The binder covers a largely helical face of an ArsR family transcriptional regulator, where leucines, methionines, alanines and aromatic rings form a hydrophobic surface bordered by charged side chains. The binder is a 72-residue miniprotein that meets this face with its second, third and fourth helices. All structures and binding outcomes described here come from computation, not experiment.

Target sequence: MSRKMSVIDDFAALLEATEVMQQLRKSLKEEPAHLLGDICRQYQGTGQPVPDHHLHFVGYMGEAALKALLSVGLIRRQPGGRLSLYCYEPTPEGLEQFERLNADGFYPR

Starting binder: MEEFKEFLKKLAKKYKNDIEARMAAYQLETLIEHPEVSKALEKVFEEIEKKTGMPKDDDFFEPFFEALFRND

Predicted starting complex, target first:
Amino acid sequence: MSRKMSVIDDFAALLEATEVMQQLRKSLKEEPAHLLGDICRQYQGTGQPVPDHHLHFVGYMGEAALKALLSVGLIRRQPGGRLSLYCYEPTPEGLEQFERLNADGFYPR
Amino acid sequence: MEEFKEFLKKLAKKYKNDIEARMAAYQLETLIEHPEVSKALEKVFEEIEKKTGMPKDDDFFEPFFEALFRND
Repeated sequence: MSRKMSVIDDFAALLEATEVMQQLRKSLKEEPAHLLGDICRQYQGTGQPVPDHHLHFVGYMGEAALKALLSVGLIRRQPGGRLSLYCYEPTPEGLEQFERLNADGFYPR
Repeated sequence: MEEFKEFLKKLAKKYKNDIEARMAAYQLETLIEHPEVSKALEKVFEEIEKKTGMPKDDDFFEPFFEALFRND
């Protein structure tokens, strides 16, 4: 345990040493939850799947977060309409996770 | 990087009831396909390997995963 904690501290220092590693850490901690919340809030507001051009993510970090949500089953992808190749809606598990995160205070008010 | 990919596959199975851990494993599997990310990670792993002398196995990568987002 003590040896493992020392190695964890060493990794943490290196993760802060470069911009890429800082962006990686931030994306892993926050970006899927933010995307999930965005999808859930829009879905609850409209009653409709969320078109891909209504999503707020940037670059390959954002795409990885979206894919992770799909892969773990918190959202599902459907064919889009006239303006979008795809649209997204939460699964029941996704809505449940959204409510948990909201209750924990993750989403701003 | 092949050792880390194997670790990520094991992580998803090990934590199949932990949605956040599974999501992180899937994200990392995608992100390491990008050279910018994979090169930065290889440098991090090399530096720790040199400092600790630990082989790059699950005991090496678990502290890395902990450092990313699961601190005490």

Each round edits the binder and compares the result with the current lead, initially the starting design.

Round 1 makes E66→S + D72→L. Binder E66, in the fourth helix, rests against target I8, while the loop residue D72 has no stable partner. The pair is predicted to be harmless, without displacing the lead. Serine only grazes I8 and leucine finds nothing to cover, so neither original acid seems essential.

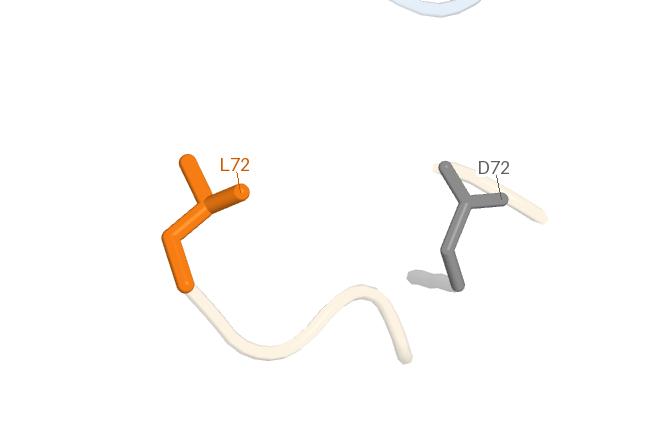
D72→L, with no target residue near enough to draw; close-ups show old side chains in gray, new ones in orange and target residues in blue. These views use one predicted model apiece and draw its polar contacts as dashes; the text goes by what most predictions agree on, which may be fewer bonds.

Round 2 tries L68→P + F69→A in the fourth helix. Binder L68 touches target L15, R25 and L28 and makes a backbone hydrogen bond with R25, while F69 lies against target K29. The modelled interface deteriorates sharply, and the edits are dropped. Proline merely brushes R25, alanine loses K29, and the binder shifts. Lost hydrophobic bulk and a helix distorted by proline could both contribute.

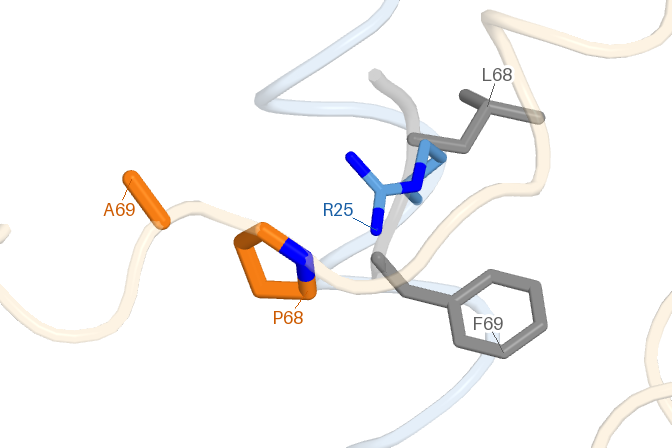
L68→P + F69→A near target R25, with the old binder overlaid on the new pose.

Round 3 brings I19→M + H34→M. Binder I19, in the second helix, contacts target V72 and L74, and the loop residue H34 leans on target Y60. Predicted binding is essentially unchanged, so the lead stays. Both methionines keep the same partners, suggesting that these sites accept more than one side-chain shape.

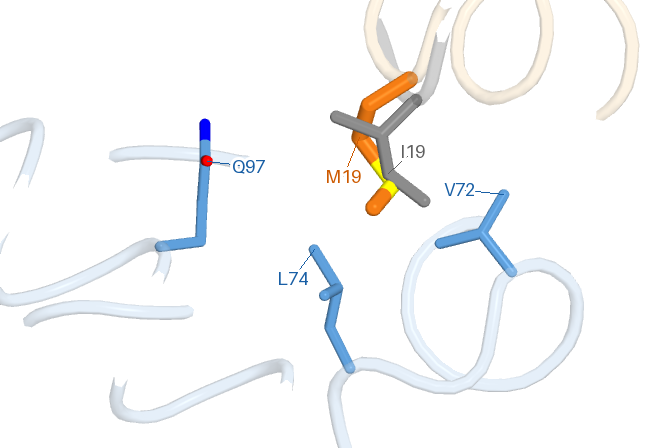
I19→M beside target V72, L74 and Q97.

Round 4 combines Q27→F + E36→M. Binder Q27, in the second helix, sits among target L28, P32, A65 and A68, while E36, in the third, hydrogen-bonds to target Y60. This variant is predicted to bind more weakly and is discarded. The ring reaches additional target residues, including S27 and M61, but methionine loses the hydrogen bond, and binder M23 and A40 lose contacts with target V72 and M21. The ring may wedge the surfaces apart, though the missing bond could also matter.

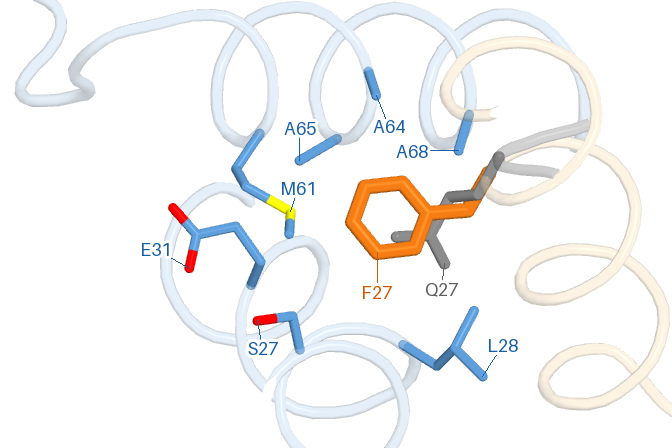
Q27→F among target S27, L28, M61, A64, A65 and A68.

Round 5 introduces A24→P + I48→E. Binder A24, in the second helix, just reaches target L28, and I48, in the third, covers target D10, F11 and L14. The pair is predicted to be severely damaging and is not kept. No reliable bound arrangement emerges, so there are no new contacts to read. Proline inside a helix and an acid near D10 are both plausible causes.

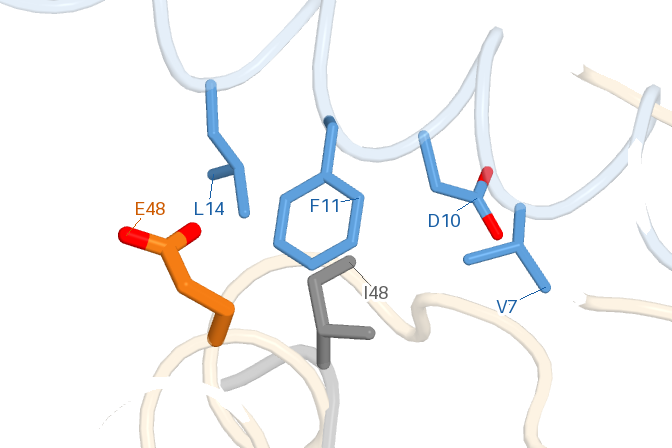
I48→E near target V7, D10, F11 and L14, with the variant overlaid on the earlier pose.

Round 6 makes R22→G + L41→T. Binder R22, in the second helix, touches target V72, and L41, in the third, touches target M21. The edits are predicted to be tolerated, leaving the lead in place. Both contacts become faint, while binder L31 and L68 gain contact with target L24, which may compensate.

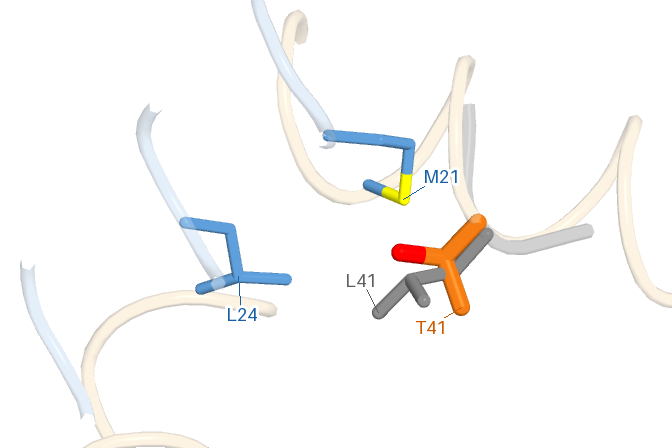
L41→T beside target M21 and L24.

Round 7 pairs I19→M + F64→I. Binder I19 meets target V72 and L74, and F64, in the fourth helix, lies on target F11 and L15. The modelled interface neither improves nor deteriorates, and the lead stands. Methionine again keeps its partners, and isoleucine holds F11 but not L15. An aromatic ring therefore appears optional at binder position 64.

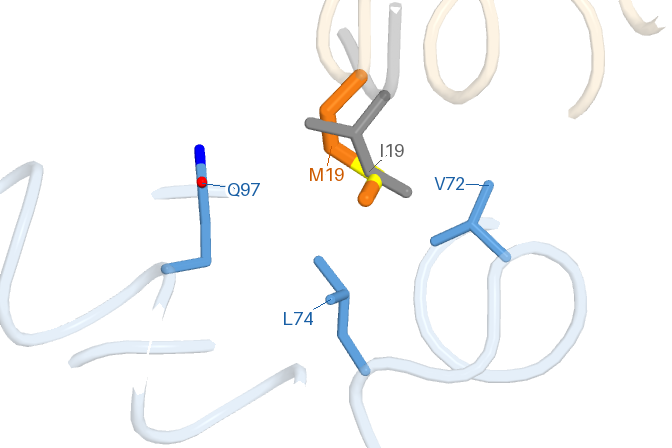
I19→M near target V72, L74 and Q97.

Round 8 enlarges neighbors in the second helix with A24→W + L28→F. Binder A24 skims target L28, while the binder's own L28 touches target L24 and L28. This is predicted to be harmless, and the lead is retained. Tryptophan contacts target L28 and hydrogen-bonds to its backbone, and phenylalanine keeps the old partners. Binder M23 and Q27 lose contacts with target L74 and A68, perhaps cancelling the gain.

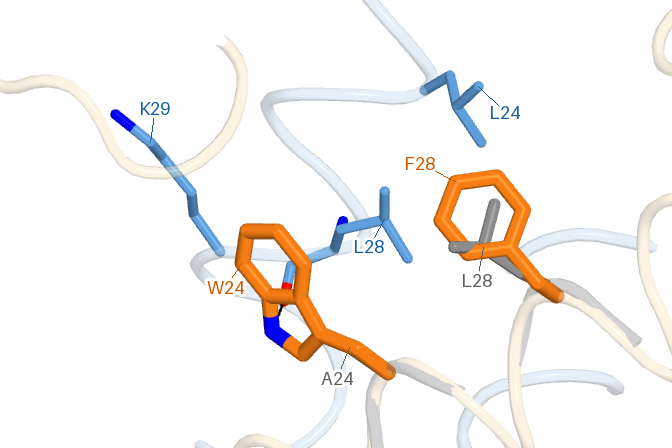
A24→W + L28→F facing target L24, L28 and K29.

Round 9 tests L31→S + E47→W. Binder L31, late in the second helix, meets target Y60, M61 and A64, and E47, in the third, touches target L14. Computed binding holds steady, so neither edit is adopted. Serine makes only glancing contact with target L24 and A64, and tryptophan stays on L14. The contacts do not explain why losing the leucine costs so little.

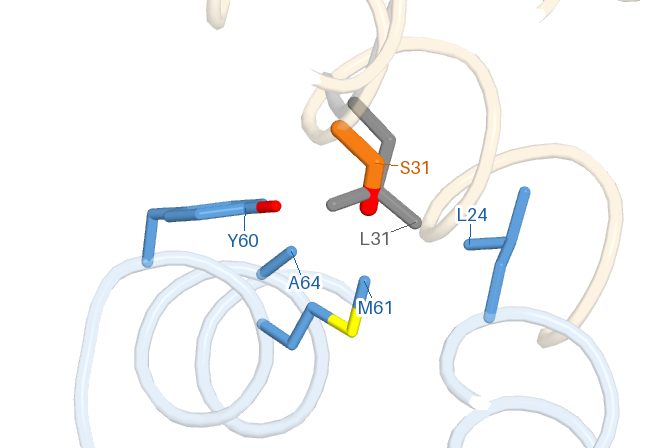
L31→S near target L24, Y60, M61 and A64.

Round 10 makes Q27→M + I48→E. Binder Q27 touches target L28, P32, A65 and A68, and I48 touches target D10, F11 and L14. The pair is predicted to be tolerated, with no change of lead. Methionine trades A68 for target A64, while glutamate keeps F11 and reaches target V7, despite lying near the like charge of D10. This points to the proline as the likelier problem in round 5, unless methionine masks a cost here.

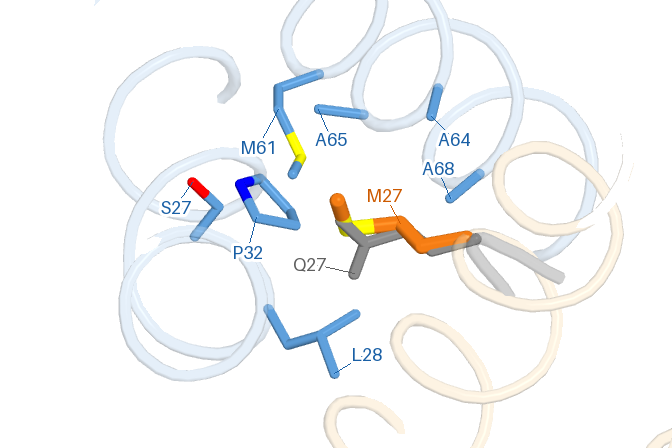
Q27→M among target L28, P32, A64, A65 and A68.

Round 11 combines Q27→F + H34→D. Binder Q27 occupies the site around target L28, P32 and A65, and H34 rests on target Y60. The result is computed to be unfavorable and is set aside. The ring again spreads over more of the target. Binder D34 and T30 form backbone hydrogen bonds with Y60, but E36 loses its bond and V37 its contact there. Both F27 variants fare worse and separate binder A40 from target M21, which casts suspicion on the ring without isolating it.

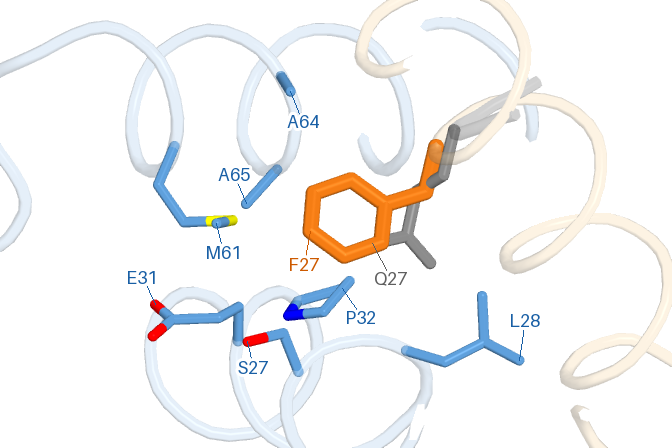
Q27→F among target S27, L28, E31, P32, M61, A64 and A65.

Round 12 adds hydroxyl groups through V37→T + F69→Y. Binder V37, in the third helix, contacts target Y60, and F69 contacts target K29. The design is predicted to bind about as tightly as the lead, which remains. Threonine hydrogen-bonds to Y60 as binder E36 stops doing so, apparently an even exchange. Tyrosine keeps K29 and also reaches target L28.

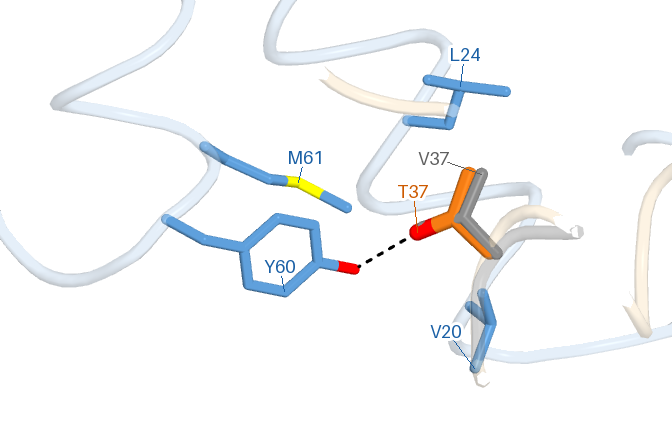
V37→T near target V20, L24, Y60 and M61.

Round 13 tries L28→H + F64→W. Binder L28 lies against target L24 and L28, and F64 against target F11 and L15. The pair is computed to be strongly unfavorable and is abandoned. The binder can no longer be placed with confidence. Since these positions accepted phenylalanine and isoleucine respectively, histidine may be too polar, tryptophan too large, or both.

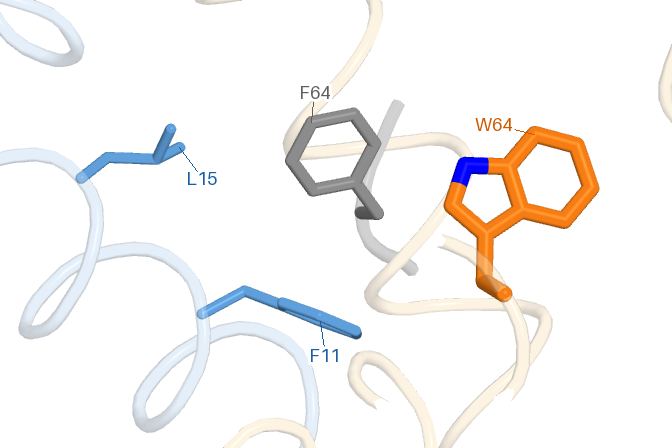
F64→W near target F11 and L15, with the variant overlaid on the earlier pose.

Round 14 makes M23→I + V37→I. Binder M23, in the second helix, spans target P32, A68, L69, V72 and L74, and V37 touches target Y60. The modelled interface improves, and this design becomes the current lead. I23 retains only P32 and V72, I37 stays on Y60, and binder T52 gains a backbone hydrogen bond with target R3. The contacts alone do not explain the gain. A less flexible side chain at 23 or a fuller one at 37 might help.

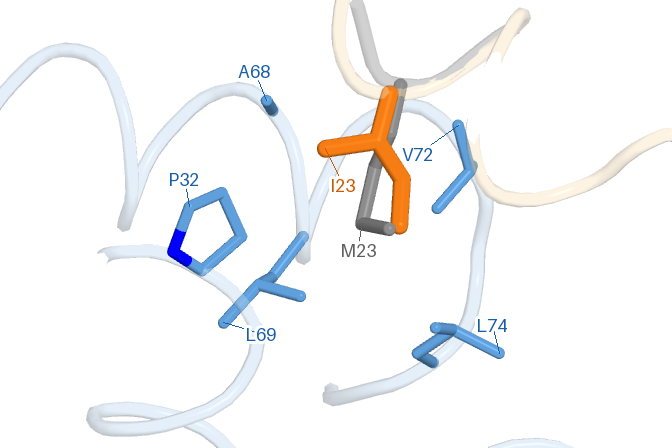
M23→I beside target P32, A68, L69, V72 and L74.

Round 15 applies V44→L + P63→L to that lead. Binder V44, in the third helix, touches target F11, L14 and M21, while P63, in the fourth, touches target V7, I8 and F11. The pair is predicted to be advantageous and is carried forward. The leucines keep those partners, with L44 adding target L15 and L63 adding target K4, and binder T52 now meets V7. They probably fill the space around F11 better, and leucine suits a helix more than valine or proline does. Neither edit can be credited alone.

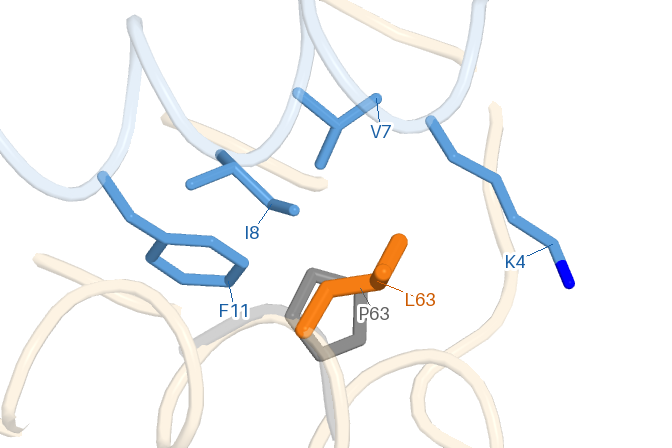
P63→L against target K4, V7, I8 and F11.

Round 16 tests Q27→M + I48→M. In the current lead, Q27 contacts target L28, P32 and A65, and I48 contacts target D10, F11 and L14. The variant is predicted to bind more weakly, so the lead is kept. M27 adds target A64, M48 loses D10, and binder A40 leaves target M21. Both positions tolerated edits in round 10, so the cost may reflect methionine's particular fit at 48 or the changed surroundings.

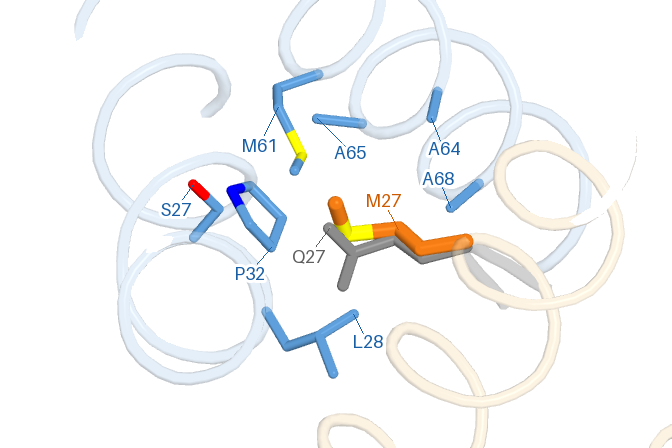
Q27→M near target L28, P32, M61, A64 and A65.

Round 17 makes I19→V + L41→M. Binder I19 touches target V72 and L74, and L41 now touches target M21 and L24. The edits are predicted to be tolerated but are not adopted. Valine keeps its partners and adds target Q97, which also hydrogen-bonds to binder E20, while methionine retains only M21. Fourth-helix contacts with target A12, L15 and K29 disappear, possibly offsetting the gains.

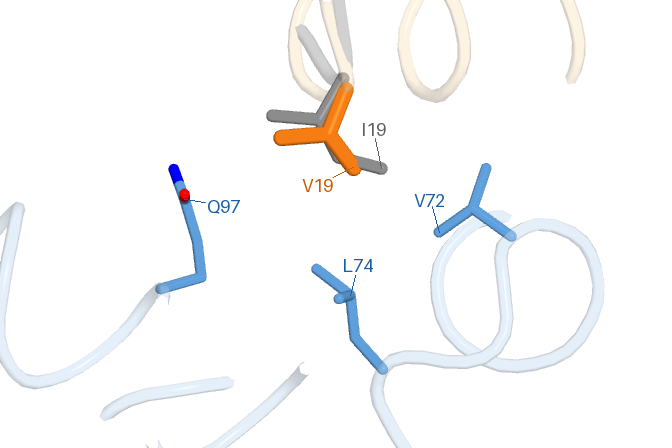
I19→V beside target V72, L74 and Q97.

The best design is the round 15 lead, carrying M23→I + V37→I + V44→L + P63→L. It is predicted to bind more tightly than the start, with a confidently modelled interface.

Final binder: MEEFKEFLKKLAKKYKNDIEARIAAYQLETLIEHPEISKALEKLFEEIEKKTGMPKDDDFFELFFEALFRND

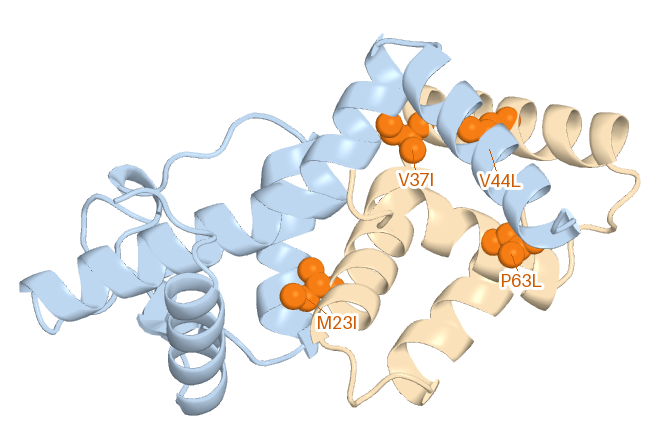
The final complex, with the target in pale blue, the binder in pale orange and side chains that differ from the start as orange spheres.

For this target, the predictions favor well-fitted hydrophobic side chains over sheer bulk. Around target F11, they favor leucines at binder positions 44 and 63, supported by I48 and by phenylalanine or isoleucine at 64. Isoleucines at binder 23 and 37 together suit the target's P32/V72 patch and Y60. Binder 28 and 68 are best kept hydrophobic against target L24, L28 and L15, with an aromatic ring at 69 beside target K29. Glutamine remains the preferred choice at binder 27, while positions 19, 22 and 41 are more forgiving.

The predictions argue against proline at binder 24 or 68, phenylalanine at 27, and the combinations L28→H + F64→W, L68→P + F69→A and Q27→M + I48→M. Because every edit came with a partner, these cautions are firmer for the tested pairs than for any single residue.